# An antibody Fv against an Hpt domain: a review of the interface

The target is an Hpt domain-containing protein from a Pseudobdellovibrionaceae bacterium.

Target sequence: MSGIDIPEEMKAKYIERRKQDYVACLDALNKNDFETFLRIGHQLKGNAASFGYDDLGLIAAELENAARAQNLSQIKSLLSKFENFLKNK

Starting design: VH: QVQLQQSGAELMKPGASVKISCKATGYTTKVSFSEWVKQRPGHGLEWIGEILTFAGVTHYNEKFKGKATFTADKSSNTAYMQLSSLTSEDSAVYYCARAMDIDDDSMYYWGQGTSVTVSS VL: DIKMTQSPSSMYASLGERVTITCKASQDIQQSLNWFQQKPGKSPKTLIYRTSNLGDGVPSRFSGSGSGQDYSLTISSLEYEDMGIYYCLQDFQYPLTFGSGTKLEIK

Computed backbone of the complex, before any changes:
């Protein structure tokens, strides 16, 4: 199913789940939990394009890479981009 | 543009506590950490720790655990650092800094510094 | 903790000279390296972020490079206003750590 064919209700539901992922990322910063960033980055890299969110997919791919590298400054920067993505939804 | 305004200089007695503020004005994201830095003459710059103003997430340099305590007021976008049990070694200029988005990356913006002097 | 070894600790240079300051990290910091300038009596100012990105309003005579453990800041043609102390900072992992600083003076 391409992002063009997905009903708006399903896109809205997808976004609400991503807001929950963002909250989980804030908690992971508090716990210094790189595994959470890795899991979320991997999952969103795999599914964001299907909902028409190629920009989120790029952020997620970079977040997965930064988490694998345990690169703190990159993770913080990518979470700011994730926040900005969600503000526009 | 982002600006960081710190509270004024403090003259303190040994054993007292002091609380320094750092207010950010201009646009900030919720994931913008306030960094705290100590500068003594001849000792360069030393990272004390950080706080995420909007969520209260903190990380401390082990050297400053028990000495420094971070708090924040998200409604005023202000971070605070309290220094306890002051000694002459706490006499320094204290800076806050925040990493803010610029283009597709982020860079640190610095406050003007707060001088703390602990008299004998 | 990641130790940042900054060199030289101080130097004199002439106007128009090319100046290079280095920082060596005790481990790979994946270009998570920042350069700050502190002029006398002032707070630090960001010159370079993430190894090579020029800070807002910073003159193009400043540049940064490096990878892995080895990083440098270059001033292509020294100007009088460049006098001050230069610091590097790694923000790759906690605790964040600074180099010991380089005092740059004009002779």
């Amino acid at each position: 199913m391409s992002g063009i064919d997905i009903p708006e209700e399903m896109k809205a539901k997808y976004i609400e789940r991503r807001k929950q992922d963002y909250v989980a990322c804030l908690d992971a910063l508090n716990k210094n939990d790189f595994e959470t960033f890795l899991r979320i980055g991997h999952q969103l890299k795999g599914n964001a394009a299907s909902f028409g969110y190629d920009d989120l997919g790029l952020i997620a791919a970079e977040l997965e890479n930064a988490a694998r590298a345990q690169n703190l400054s990159q993770i913080k920067s990518l979470l700011s981009k994730f926040e900005n993505f969600l503000k526009n939804k | 543009q982002v600006q960081l305004q710190q509270s004024g200089a403090e003259l303190m007695k040994p054993g007292a506590s002091v609380k320094i503020s750092c207010k950010a004005t201009g646009y900030t994201t919720k994931v913008s950490f306030s960094e705290w830095v100590k500068q003594r003459p001849g000792h360069g710059l030393e990272w004390i720790g950080e706080i995420l103003t909007f969520a209260g997430v903190t990380h401390y340099n082990e050297k400053f655990k028990g000495k420094a305590t971070f708090t924040a007021d998200k409604s005023s976008n202000t971070a605070y650092m309290q220094l306890s049990s002051l000694t002459s070694e706490d006499s320094a200029v204290y800076y806050c800094a925040r990493a803010m988005d610029i283009d597709d990356d982020s860079m640190y913006y610095w406050g003007q510094g707060t001088s703390v002097t602990v008299s004998s | 903790d990641i130790k940042m070894t900054q060199s030289p600790s101080s130097m004199y240079a002439s106007l128009g000279e090319r100046v290079t300051i280095t920082c060596k990290a005790s481990q790979d910091i994946q270009q998570s390296l920042n350069w700050f300038q502190q002029k006398p009596g002032k707070s630090p100012k960001t010159l370079i972020y993430r190894t090579s990105n020029l800070g807002d309003g910073v003159p193009s005579r400043f540049s940064g490079s490096g990878s892995g453990q080895d990083y440098s800041l270059t001033i292509s043609s020294l100007e009088y206003e460049d006098m001050g102390i230069y610091y590097c900072l790694q923000d790759f992992q906690y605790p964040l750590t600074f180099g010991s600083g380089t005092k740059l003076e004009i002779k």

All structures here are predicted, and each effect reflects a computed assessment of the interface rather than a measurement. Numbering is sequential along each chain. HC and LC mark the binder's heavy and light chains; other residues belong to the target.

The starting design sits on a mostly helical surface. HC Val31 and Phe33 together pack against Tyr22, Leu29, Lys76, Leu79 and Ser80, while HC Glu50 forms a salt bridge with Lys76. HC Val57 and His59 reach Asn30 and Leu29, and HC Asp101 hydrogen-bonds to Ser80. The LC covers Gln70 through Ser73, with LC Tyr94 resting on Leu72.

## The HC loops and the LC edge

The first candidate mutates HC serine 106 to lysine and is predicted to weaken binding. Serine only grazes Ser77, whereas lysine hydrogen-bonds to Ser73. However, CDR-H1 loses hydrogen bonds to Ser80, Glu83 and Lys87, while CDR-H3 gains polar contacts with Ser77 and Lys81. This exchange does not clearly explain the decline.

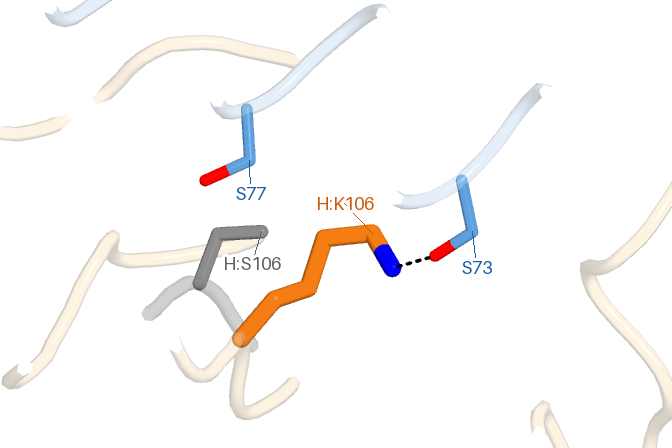
HC serine 106 to lysine near target Ser73 and Ser77, with the old side chain gray, the new one orange and target residues blue. Here and below, any dashes link polar atoms that lie close in one sampled model; the discussion ignores those that don't recur across predictions.

Combining HC threonine 29 to tyrosine, HC lysine 30 to asparagine and LC phenylalanine 92 to tryptophan underperforms badly in silico. The original residues contact Ser80, Glu83 and the Gln70–Leu72 stretch, respectively. The candidate has no reliable predicted placement, and no single mutation can be blamed.

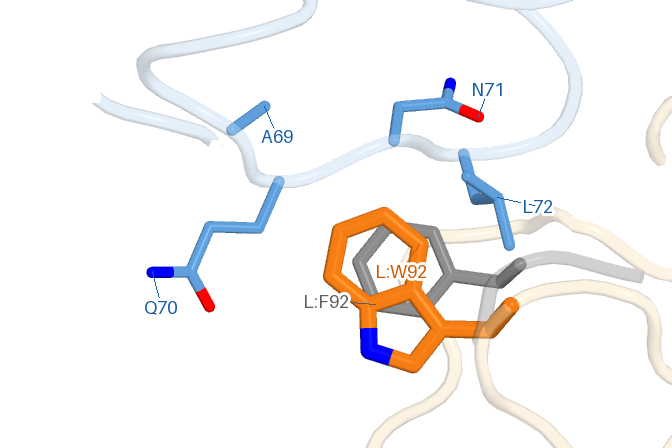
LC phenylalanine 92 to tryptophan beside target Gln70, Asn71 and Leu72.

## Around Leu72 and Asn30

Mutating LC tyrosine 94 to aspartate is predicted to diminish binding sharply. Tyrosine packs on Leu72; with aspartate, the complex cannot be modelled with confidence. A short, charged side chain is probably a poor partner for leucine.

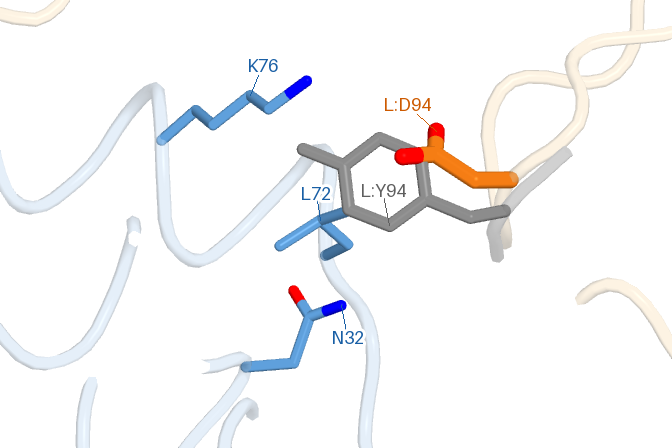
LC tyrosine 94 to aspartate with target Asn32, Leu72 and Lys76.

HC valine 57 to isoleucine, paired with LC leucine 96 to proline, underperforms in silico. Isoleucine adds Leu29 to valine's contact with Asn30. Neither residue at LC 96 steadily touches the target, but nearby LC Asp91 loses its backbone hydrogen bond to Ser73, so proline may disturb CDR-L3.

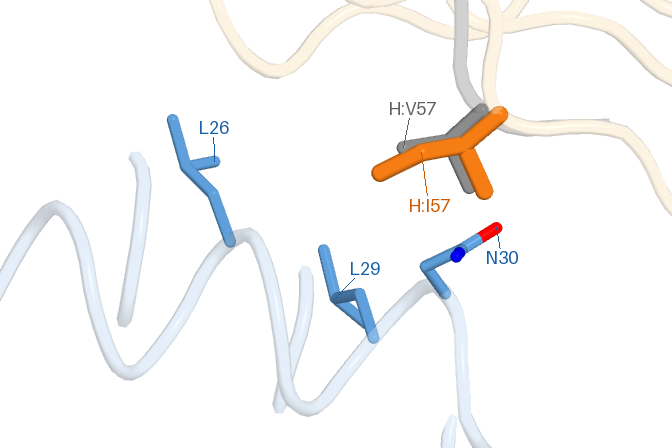
HC valine 57 to isoleucine near target Leu26, Leu29 and Asn30.

With LC tyrosine 94 to glutamine, binding is predicted to weaken greatly. Tyrosine's packing on Leu72 again gives way to an uncertain pose. Glutamine is neutral, which suggests that aspartate's charge is not the whole problem.

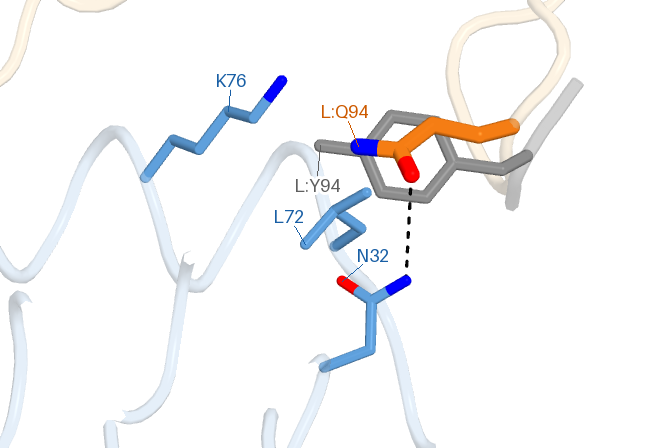
LC tyrosine 94 to glutamine with target Asn32, Leu72 and Lys76.

On its own, HC valine 57 to isoleucine is predicted to strengthen binding, and it becomes the current lead. The longer side chain keeps Asn30 and reaches Leu26, plausibly burying more hydrophobic surface. This points to proline as the liability in the earlier pair. The CDR-H1 hydrogen bonds lost with HC Lys106 disappear here too, so they seem dispensable.

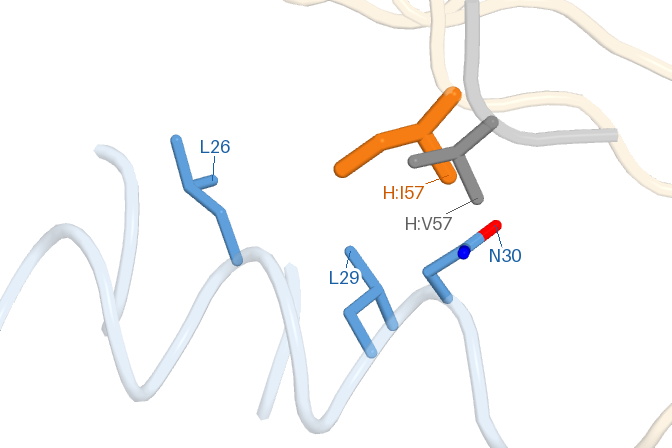
HC valine 57 to isoleucine against target Leu26, Leu29 and Asn30.

## CDR-H3 and CDR-L3 along the Ser73–Lys81 helix

HC aspartate 101 to isoleucine, together with LC phenylalanine 92 to valine, is predicted to boost binding, and both carry forward. Isoleucine trades a hydrogen bond to Ser80 for packing on Ser77 and Ser80, perhaps avoiding the cost of burying a charge. Valine gives up Gln70 but keeps the Asn71 packing and the backbone hydrogen bond to Leu72. The pose shifts, adding polar contacts from HC Asp104 to Ser77 and Lys81, and from LC Gln30 to Asn71. The credit cannot be divided between the mutations.

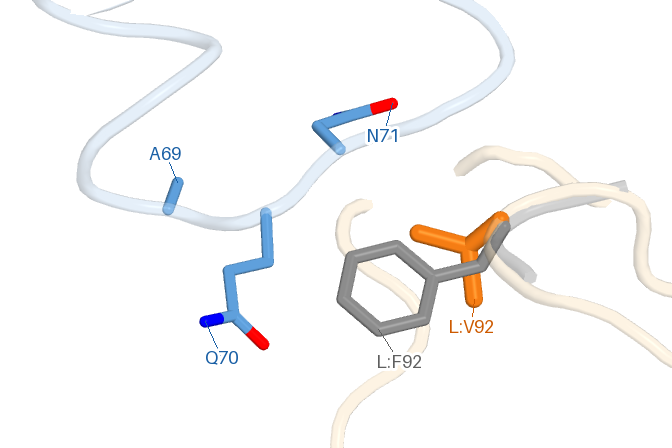
LC phenylalanine 92 to valine beside target Ala69, Gln70 and Asn71.

LC aspartate 91 to threonine falls far below the current lead in silico. Both residues only brush Leu72 and Ser73, yet the binder moves. The HC gains contacts with Lys76 while losing packing on Leu29, Ser80 and Glu83. Aspartate may therefore matter indirectly, by helping to set the binder's orientation.

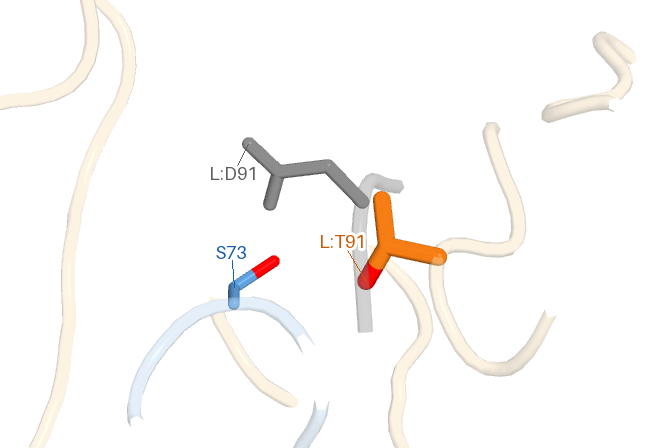
LC aspartate 91 to threonine near target Ser73.

A large loss of binding is predicted for LC tyrosine 94 to threonine. In the current lead, tyrosine both packs on Leu72 and hydrogen-bonds to Lys76. Threonine scarcely reaches Leu72 and loses the hydrogen bond, and new CDR-H1 contacts apparently cannot compensate.

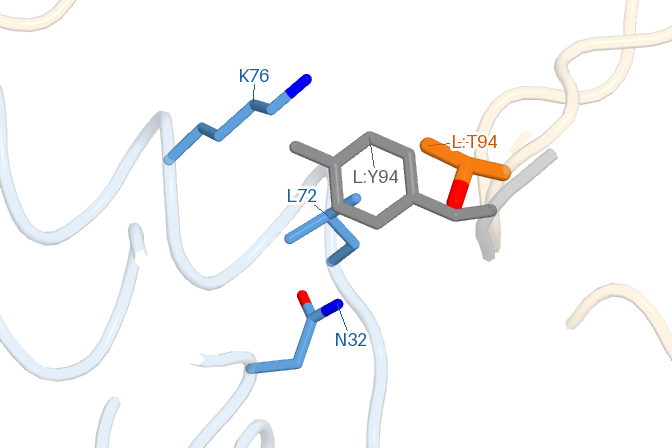
LC tyrosine 94 to threonine with target Asn32, Leu72 and Lys76.

The candidate carrying HC isoleucine 101 to serine, LC serine 32 to arginine and LC tyrosine 94 to lysine underperforms heavily in silico. The replaced residues pack on Ser77 and Ser80, hydrogen-bond to Ser73, and engage Leu72 and Lys76, respectively. No trustworthy pose emerges. Losing tyrosine is a likely contributor, though it is not isolated here.

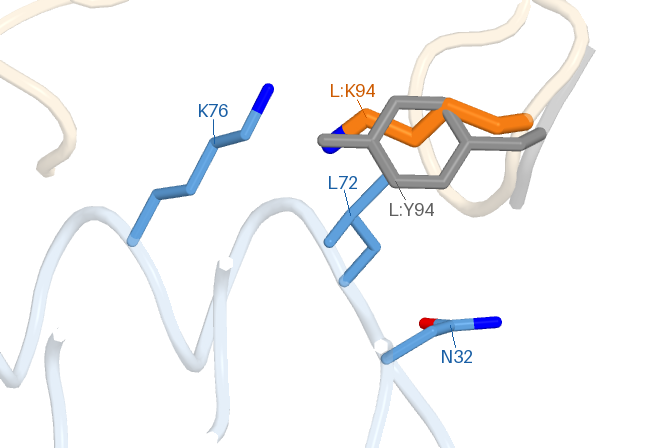
LC tyrosine 94 to lysine, laid onto the earlier design's pose, with target Asn32, Leu72 and Lys76.

## Around Lys76 and Leu29

HC serine 32 to glutamate, HC alanine 99 to leucine and HC serine 106 to tyrosine together outperform in silico, giving a new current lead. None of the old residues makes steady contact, nor does the glutamate. Leucine grazes Lys76, while tyrosine both hydrogen-bonds to Ser73 and packs on it. Elsewhere, packing on Tyr22, Leu29 and Glu83 grows, although hydrogen bonds to Ser77 from HC Asp104 and to Ser73 and Lys76 from the LC lapse. The ring may offer packing that lysine at HC 106 lacks, but the gain belongs to the set.

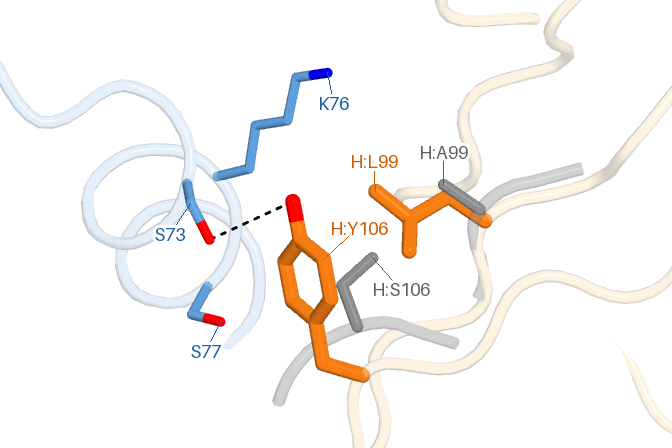
HC serine 106 to tyrosine and HC alanine 99 to leucine near target Ser73, Lys76 and Ser77.

Binding is predicted to diminish greatly with HC phenylalanine 33 to leucine plus HC leucine 99 to serine. Phenylalanine spans Leu29 and Lys76, but its replacement reaches only Lys76, and serine makes no steady contact. Packing on Leu26 and Ser80 also goes, as does the Glu83 salt bridge. Shrinking both side chains probably leaves the centre underpacked.

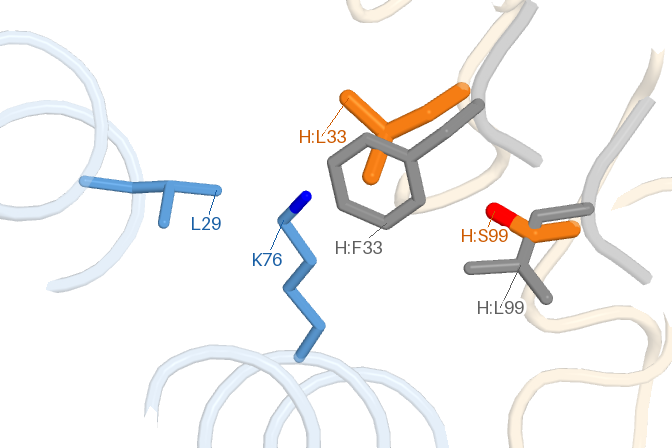
HC phenylalanine 33 to leucine and HC leucine 99 to serine with target Leu29 and Lys76.

On this background, LC tyrosine 94 to glutamine is again predicted to weaken binding, though less severely. Glutamine keeps contact with Leu72 and adds a hydrogen bond to Asn32, but CDR-H1 rearranges and HC Lys30 loses its salt bridge with Glu83. The broad aromatic ring may steady the interface better than any smaller or more flexible substitute tried.

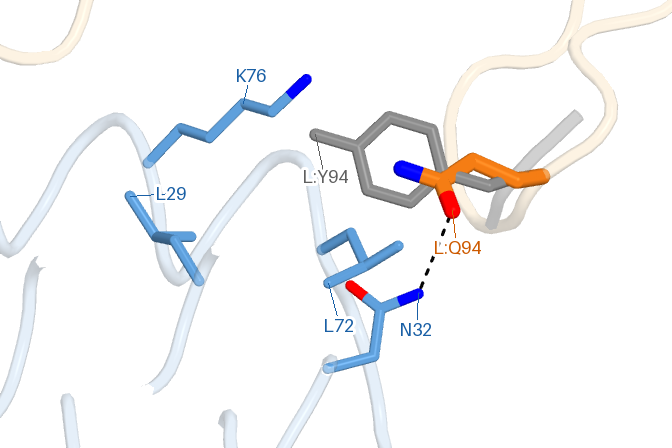
LC tyrosine 94 to glutamine with target Leu29, Asn32, Leu72 and Lys76.

## The Leu26 patch and the Asn71–Ser73 stretch

HC leucine 52 to phenylalanine with LC arginine 50 to tyrosine leaves predicted binding about unchanged, so neither is kept. Phenylalanine turns glancing contacts with Leu26 and Leu29 into real packing, but HC Phe54 loses Tyr22 and Leu26. Tyrosine gives up arginine's hydrogen bonds to Ser73 and Ser77, only skimming Ser73 and Gln74. The gains and losses may cancel.

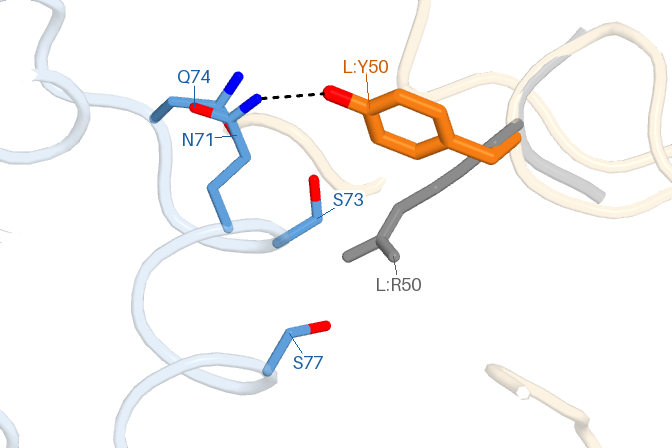
LC arginine 50 to tyrosine near target Ser73, Gln74 and Ser77.

HC threonine 58 to asparagine with LC valine 92 to serine underperforms in silico. Either residue at HC 58 just brushes Asn30. Serine keeps the backbone hydrogen bond to Leu72 but drops valine's packing on Asn71, and HC Phe54 again leaves Tyr22 and Leu26. New hydrogen bonds to Asn30 and Asn71 seem not to repay the lost packing.

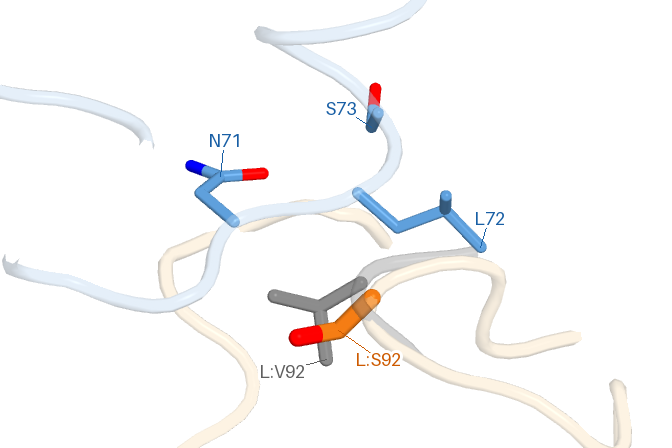
LC valine 92 to serine beside target Asn71, Leu72 and Ser73.

## The interface as a whole

The best design carries HC Glu32, Ile57, Leu99, Ile101 and Tyr106, plus LC Val92. It far outperforms the start in silico, and its interface is predicted with confidence.

Final design: VH: QVQLQQSGAELMKPGASVKISCKATGYTTKVEFSEWVKQRPGHGLEWIGEILTFAGITHYNEKFKGKATFTADKSSNTAYMQLSSLTSEDSAVYYCARLMIIDDDYMYYWGQGTSVTVSS VL: DIKMTQSPSSMYASLGERVTITCKASQDIQQSLNWFQQKPGKSPKTLIYRTSNLGDGVPSRFSGSGSGQDYSLTISSLEYEDMGIYYCLQDVQYPLTFGSGTKLEIK

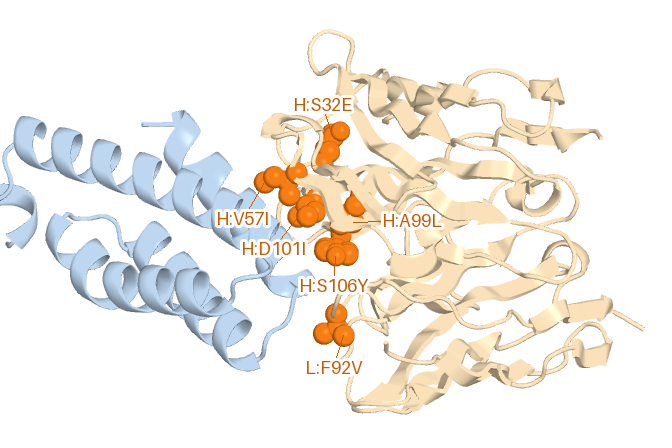
The whole final complex, with the target pale blue, the binder pale orange and side chains that differ from the start as orange spheres.

The predictions favor hydrophobic coverage of target Tyr22, Leu26 and Leu29, supplied by aromatics at HC 33 and 54 and isoleucine at HC 57. They most consistently favor tyrosine at LC 94 against Leu72. With less certainty, because these mutations come in groups, they favor isoleucine at HC 101 over Ser77 and Ser80, tyrosine at HC 106 on Ser73, and valine at LC 92 on Asn71.

Complementary charges complete the modelled interface: HC Glu50 pairs with Lys76, HC Asp104 with Lys81 and HC Lys30 with Glu83, while LC Arg50 hydrogen-bonds to Ser73 and Ser77. The predictions argue against small or flexible polar residues at LC 94, threonine at LC 91, proline at LC 96, lysine at HC 106, and shrinking HC 33 and 99 together. They give little support to adding hydrogen bonds at the expense of packing.